# Editing a nanobody against a ketosteroid isomerase-like protein

The target is a ketosteroid isomerase-like protein from Nocardioidaceae.

Target sequence: MSSVTLTRYYAAVDAGDLDGAMALLAPDVRSAILLPGRAVRGEDRQALRDYLTGRGDVVRRHVPLRQTTDGDLEFVYGKVVEDEGTTTGYFLASVRIDEAGLIAAYQVAFDTELSLLPDA

Starting nanobody, numbered sequentially rather than by an antibody scheme: EVQLVESGGGVVQPGGSLRLSCAASGFDIYFFGMSWVRQAPGKGPEWVSRIERLKGKTYYADSVKGRFTISRDNSKNTLYLQMNSLRPEDTALYYCARWSRRLREFDSSSQGTLVTVSS

Nothing here is measured; the structures and the effects on binding are all computational predictions.

## The CDR1 and CDR2 loops

The starting nanobody is our reference, the design a candidate has to beat, and the first candidate changes its CDR2 loop with K55S. Following this edit, predicted binding to the target is reduced, so Lys55 stays. Serine removes both a positive charge and a long, flexible side chain. Either could matter, but neither design can be placed on the target with confidence, so we cannot point to a lost contact.

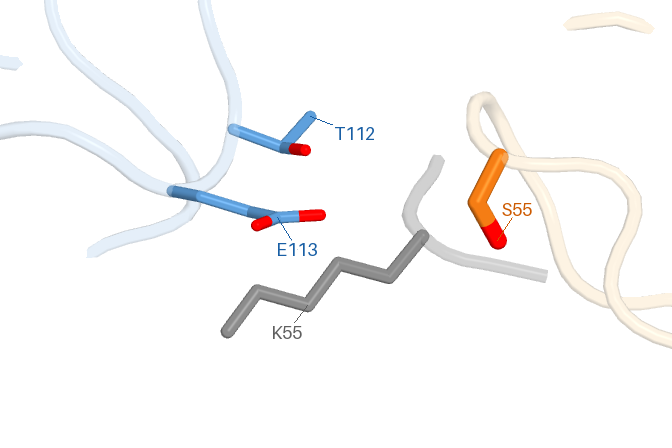
The K55S edit, with the old side chain in gray, the new one in orange, and target residues Thr112 and Glu113 in blue. In every panel, a dashed line is a polar contact in that particular model; only those that persist from model to model count as bonds in the text.

Carrying F31L/R53G, the binder is predicted to interact more weakly than the reference, and both edits are set aside. In CDR1 a flat aromatic ring becomes a branched aliphatic group, while in CDR2 a charged side chain disappears and the backbone gains freedom. With the binding mode uncertain and two changes made together, the loss cannot be assigned to either.

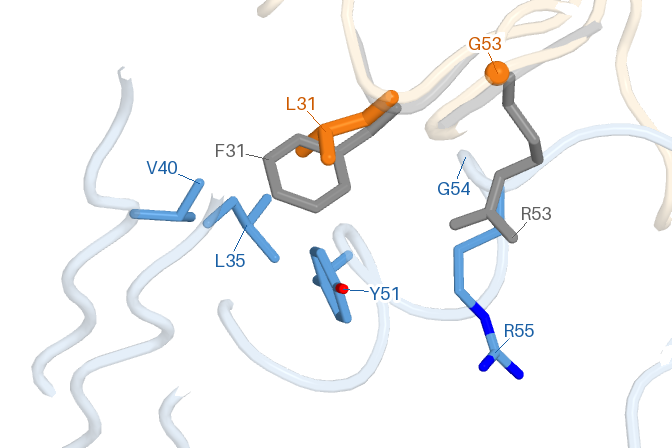
The F31L/R53G edits, with the old binder laid onto the new pose and target residues Leu35, Val40, Tyr51, Gly54 and Arg55 drawn.

The F31Y variant is dropped, as it is computed to bind worse. This edit keeps the CDR1 ring and only adds a hydroxyl at its tip. There is no reliable geometry to consult, but one possible reading is that the position has little tolerance for extra length or polarity.

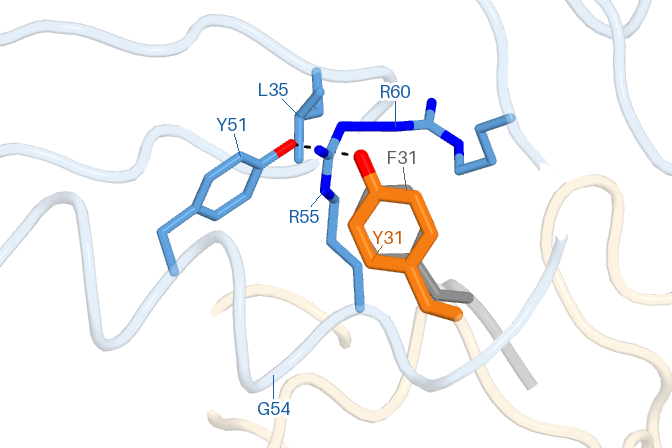
The F31Y edit with target residues Leu35, Tyr51, Gly54, Arg55 and Arg60.

Following K57N in CDR2, predicted binding is essentially unaltered, and the reference keeps its lysine. We cannot say where that lysine lies relative to the target, but the shorter, neutral asparagine makes no consistent contact with it. That would fit a position outside the interface.

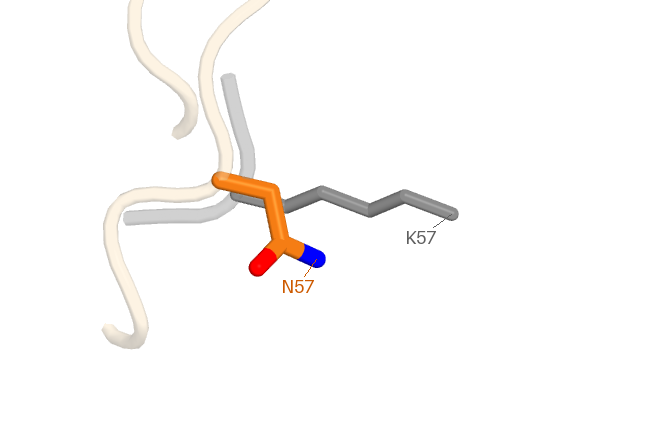
The K57N edit, with no target residue near enough to be drawn.

With F32Y/L54H, the modelled interaction is weaker than that of the reference, and the pair is not kept. Both edits make a hydrophobic side chain more polar, one in CDR1 and one in CDR2. Burying polar groups without partners is costly, but neither complex is defined well enough to show whether that happens here.

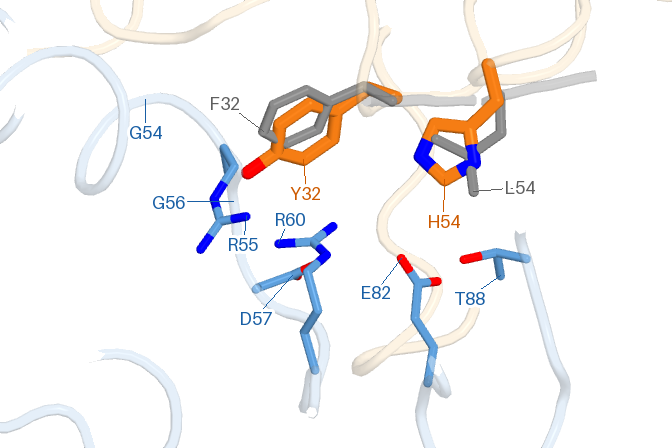
The F32Y/L54H edits with target residues including Arg55, Gly56, Glu82 and Thr88.

The F32H variant is also discarded for poorer predicted binding. Histidine keeps a ring in this part of CDR1, though a smaller and more polar one. The nanobody's placement remains doubtful, so contacts offer no explanation.

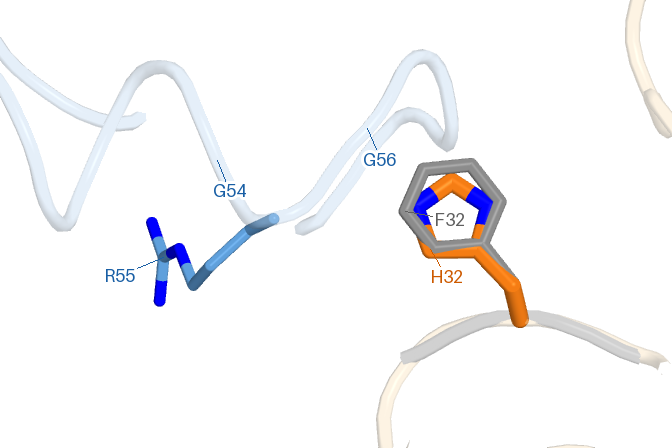
The F32H edit with target residues Gly54, Arg55 and Gly56.

Following F31Q, binding is predicted to fall, and Phe31 stays. A flexible amide replaces the rigid hydrophobic ring, again without a trustworthy model of the complex. Taken with F31Y, this suggests that polar groups are unwelcome at binder position 31.

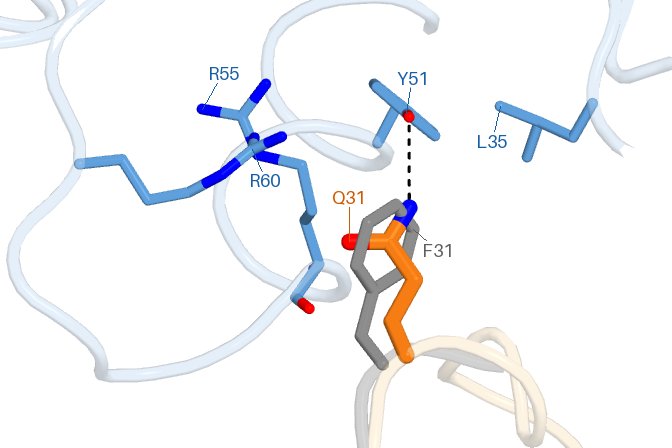
The F31Q edit with target residues Leu35, Tyr51, Arg55 and Arg60.

Carrying Y30A, the binder is expected to hold the target less well than the reference, which keeps Tyr30. Alanine cuts this CDR1 side chain back to a methyl group. The ring plausibly supplies useful packing surface, although neither design settles clearly enough on the target to show where.

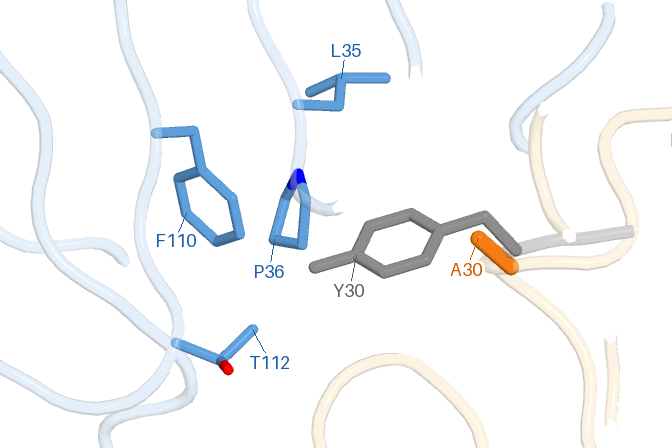
The Y30A edit with target residues Leu35, Pro36, Phe110 and Thr112.

The D28F variant is a keeper: it is predicted to bind better and becomes the reference. With Asp28 in CDR1 the nanobody has no dependable placement, whereas with Phe28 we can read an interface. The new ring lies against target Arg38 and Val40 on a strand and target Tyr51 and Gly54 on a helix, and the residue also makes a main-chain hydrogen bond to the backbone of Gly54.

A valine, a tyrosine ring and the aliphatic stretch of an arginine make good company for phenylalanine, and glycine lets a ring come close to the helix. Aspartate might look like a natural partner for target Arg38, but the result suggests that covering nonpolar surface is worth more here. The hydrogen bond needs no particular side chain, though the ring may help to position it.

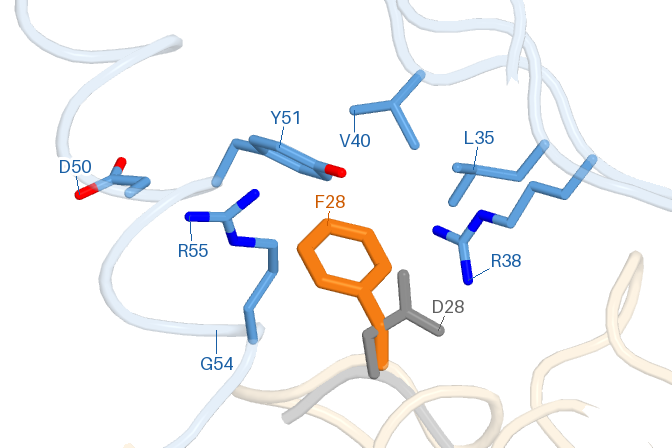
The D28F edit with target residues including Arg38, Val40, Tyr51 and Gly54.

## The target surface around Tyr51 and Val58, and the periphery

Following F31E, predicted binding is sharply reduced, and the edit is rejected. In the reference, binder Phe31 rests against target Leu35, Tyr51 and Arg55, sharing the tyrosine with binder Phe28. With glutamate, the complex is no longer well defined. The likely cause is the exchange of a packed ring for a charge that prefers water, and the nearby target Arg55 evidently does not compensate.

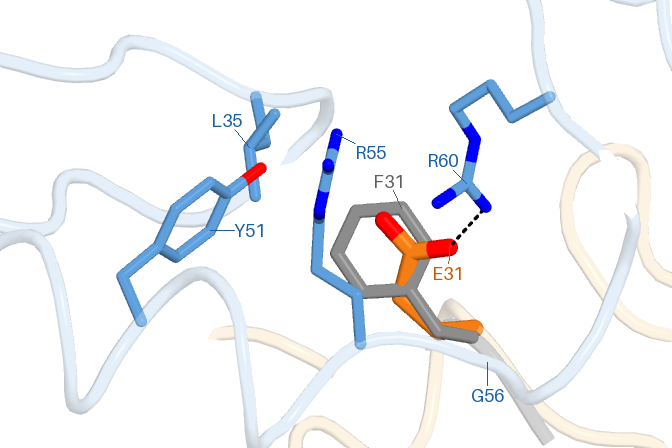
The F31E edit with target residues Leu35, Tyr51, Arg55, Gly56 and Arg60.

With F106Y in CDR3, the computed interaction roughly matches that of the reference, so Phe106 is retained. Neither ring engages the target in any lasting way. The same added hydroxyl that is unfavorable at binder position 31 seems harmless here, presumably because it stays clear of the interface.

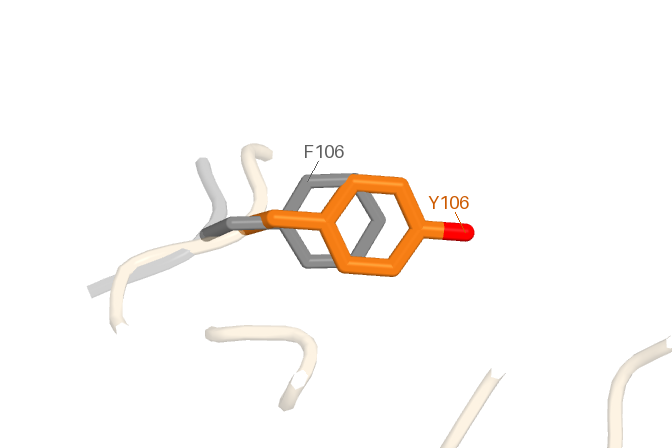
The F106Y edit, with no target residue within drawing range.

The R53S variant is dropped, with weaker predicted binding. Binder Arg53 reaches from CDR2 to lie against target Val58 and form a salt bridge with target Glu82, while also coming close to the like charge of target Arg60. Serine is short and neutral, and the candidate loses its clear binding mode. The packing and the salt bridge appear to outweigh any repulsion that the edit relieves.

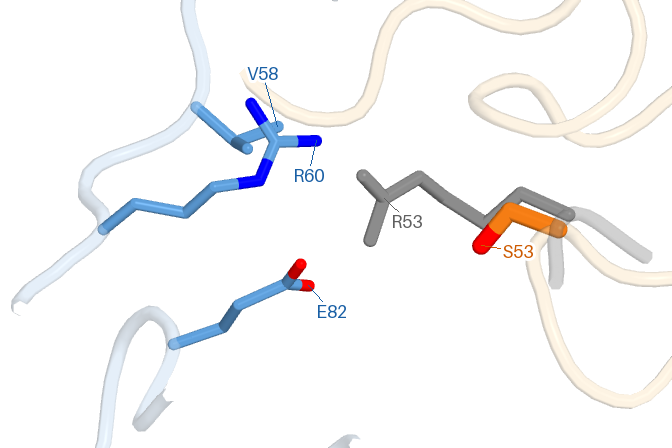
The R53S edit with target residues Val58, Arg60 and Glu82.

Following F31N, modelled binding drops steeply, and the reference stands. The ring's contacts with target Leu35, Tyr51 and Arg55 give way to an uncertain placement. Asparagine is neutral, so charge alone cannot explain the sensitivity of this position. Tyrosine, glutamine, glutamate and asparagine all do worse than phenylalanine, which points to a need for a wholly nonpolar ring, though leucine is never tested on its own.

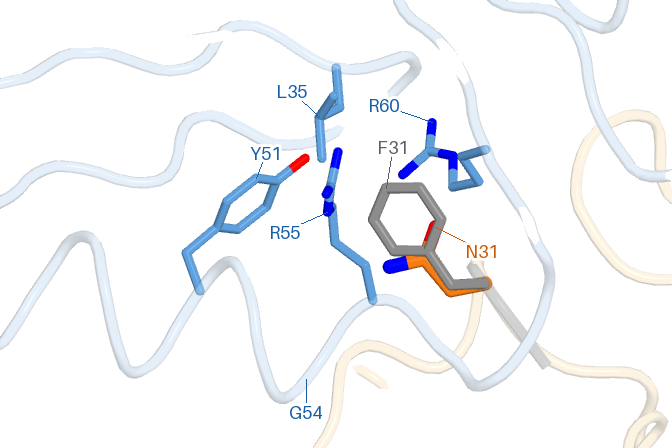
The F31N edit with target residues Leu35, Tyr51, Gly54, Arg55 and Arg60.

Carrying F32V, the binder is predicted to bind about as well as the reference, and the edit is not carried forward. Binder Phe32 touches target Arg55 and Gly56, where the helix runs into a loop, while the smaller valine makes no persistent contact. Those ring contacts therefore seem dispensable. The earlier loss with histidine may reflect its polarity more than the missing phenyl group, although that comparison comes from the Asp28 background.

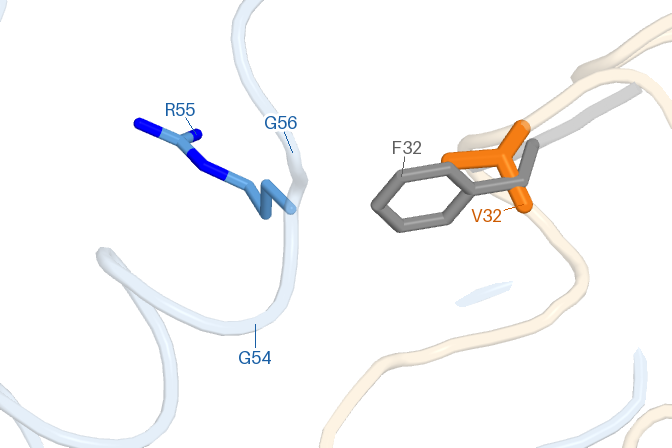
The F32V edit with target residues Gly54, Arg55 and Gly56.

## CDR3 and the target patch around Pro36 and Phe110

The R101Q variant is predicted to bind better and is kept, so the reference now carries D28F/R101Q. In CDR3, Arg101 leans on target Val58 and forms a salt bridge with target Asp83. Gln101 preserves the Val58 contact and gives up the salt bridge, so the contacts alone do not explain the gain.

One possibility is that the ion pair barely repays the cost of partly desolvating and immobilizing an arginine. Another is that glutamine eases the crowding of positive charge in a binder loop that also holds Arg102 and Arg104. Set beside R53S, the result warns against valuing all modelled salt bridges alike.

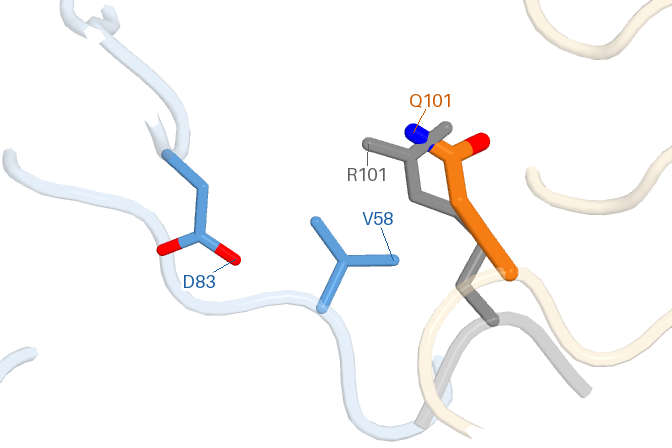
The R101Q edit with target residues Val58 and Asp83.

Following Y30F/E105R, predicted binding is enhanced, and both edits join the reference. In CDR1, Tyr30 contacts target Pro36 and Phe110; Phe30 keeps these and also reaches target Leu35 and Thr112. Losing the hydroxyl may let the ring settle more closely into this largely hydrophobic patch.

In CDR3, neither Glu105 nor Arg105 has a stable partner on the target. It is tempting to credit the ring, but a charge reversal can act at a distance or alter a loop's conformation, and no candidate separates the two edits.

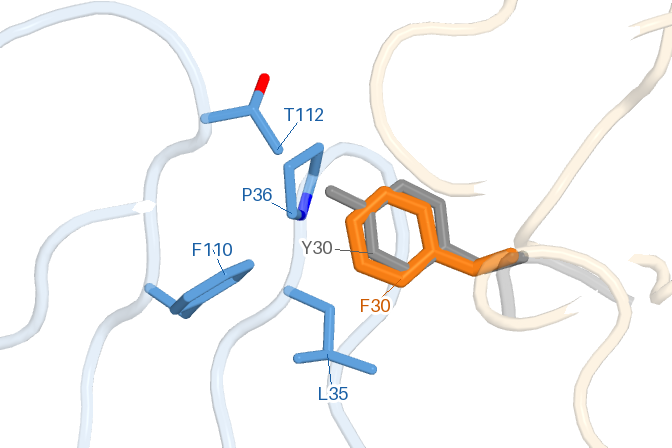
The Y30F edit with target residues Leu35, Pro36, Phe110 and Thr112.

With F30T, the predicted interaction is weaker than that of the reference, so Phe30 stays. Threonine maintains none of the ring's contacts with target Leu35, Pro36, Phe110 and Thr112, probably because it is too short to span the patch. This agrees with Y30A in favoring a large ring at binder position 30, though it does not tell us whether phenylalanine alone beats tyrosine.

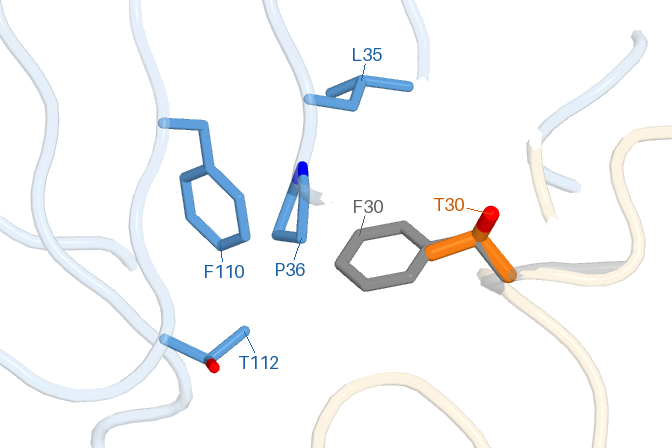
The F30T edit with target residues Leu35, Pro36, Phe110 and Thr112.

## The interface as a whole

The best design overall carries D28F/Y30F/R101Q/E105R. It is predicted to bind far better than the starting nanobody, although confidence in its modelled interface is only moderate.

Final sequence: EVQLVESGGGVVQPGGSLRLSCAASGFFIFFFGMSWVRQAPGKGPEWVSRIERLKGKTYYADSVKGRFTISRDNSKNTLYLQMNSLRPEDTALYYCARWSQRLRRFDSSSQGTLVTVSS

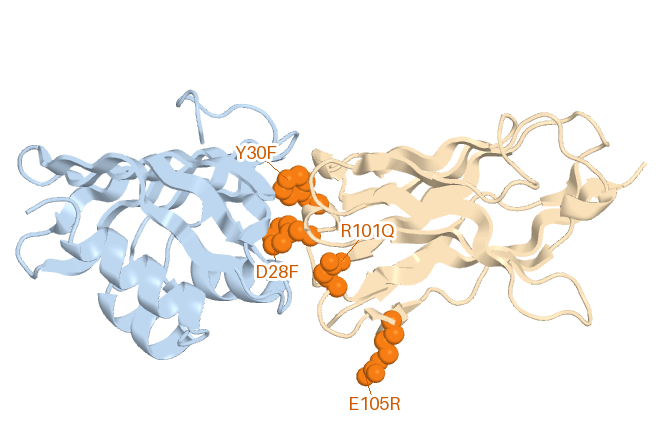
The whole final complex, with the target in pale blue, the binder in pale orange and the side chains that differ from the start as orange spheres.

What the predictions favor above all is a cluster of nonpolar aromatic rings in CDR1. Binder Phe28 covers the surface formed by target Arg38, Val40, Tyr51 and Gly54. Binder Phe30 occupies the patch around target Pro36 and Phe110, and binder Phe31 links the two areas through target Leu35 and Tyr51. Position 32 of the binder is less demanding about size, accepting valine about as well as phenylalanine.

Around that cluster, the models favor longer polar or charged side chains. In CDR2, Arg53 pairs with target Glu82 and Lys55 lies against target Thr112, and both are preferred to serine. In CDR3, neutral Gln101 is preferred to arginine beside target Val58. Binder Leu54 and Arg102 touch target Thr88 and Asp57, respectively, while framework residues Asn74, Ser75 and Asn77 hydrogen-bond to the target stretch from Pro36 to Arg38, but no candidate isolates their contributions.

The predictions argue against aspartate at binder position 28, small side chains at 30, histidine at 32, and cutting back the basic residues at 53 and 55. They give little reason to expect gains from the substitutions tried at binder positions 57 and 106. Most clearly, they disfavor polar or charged replacements for Phe31, where the largest predicted losses occur.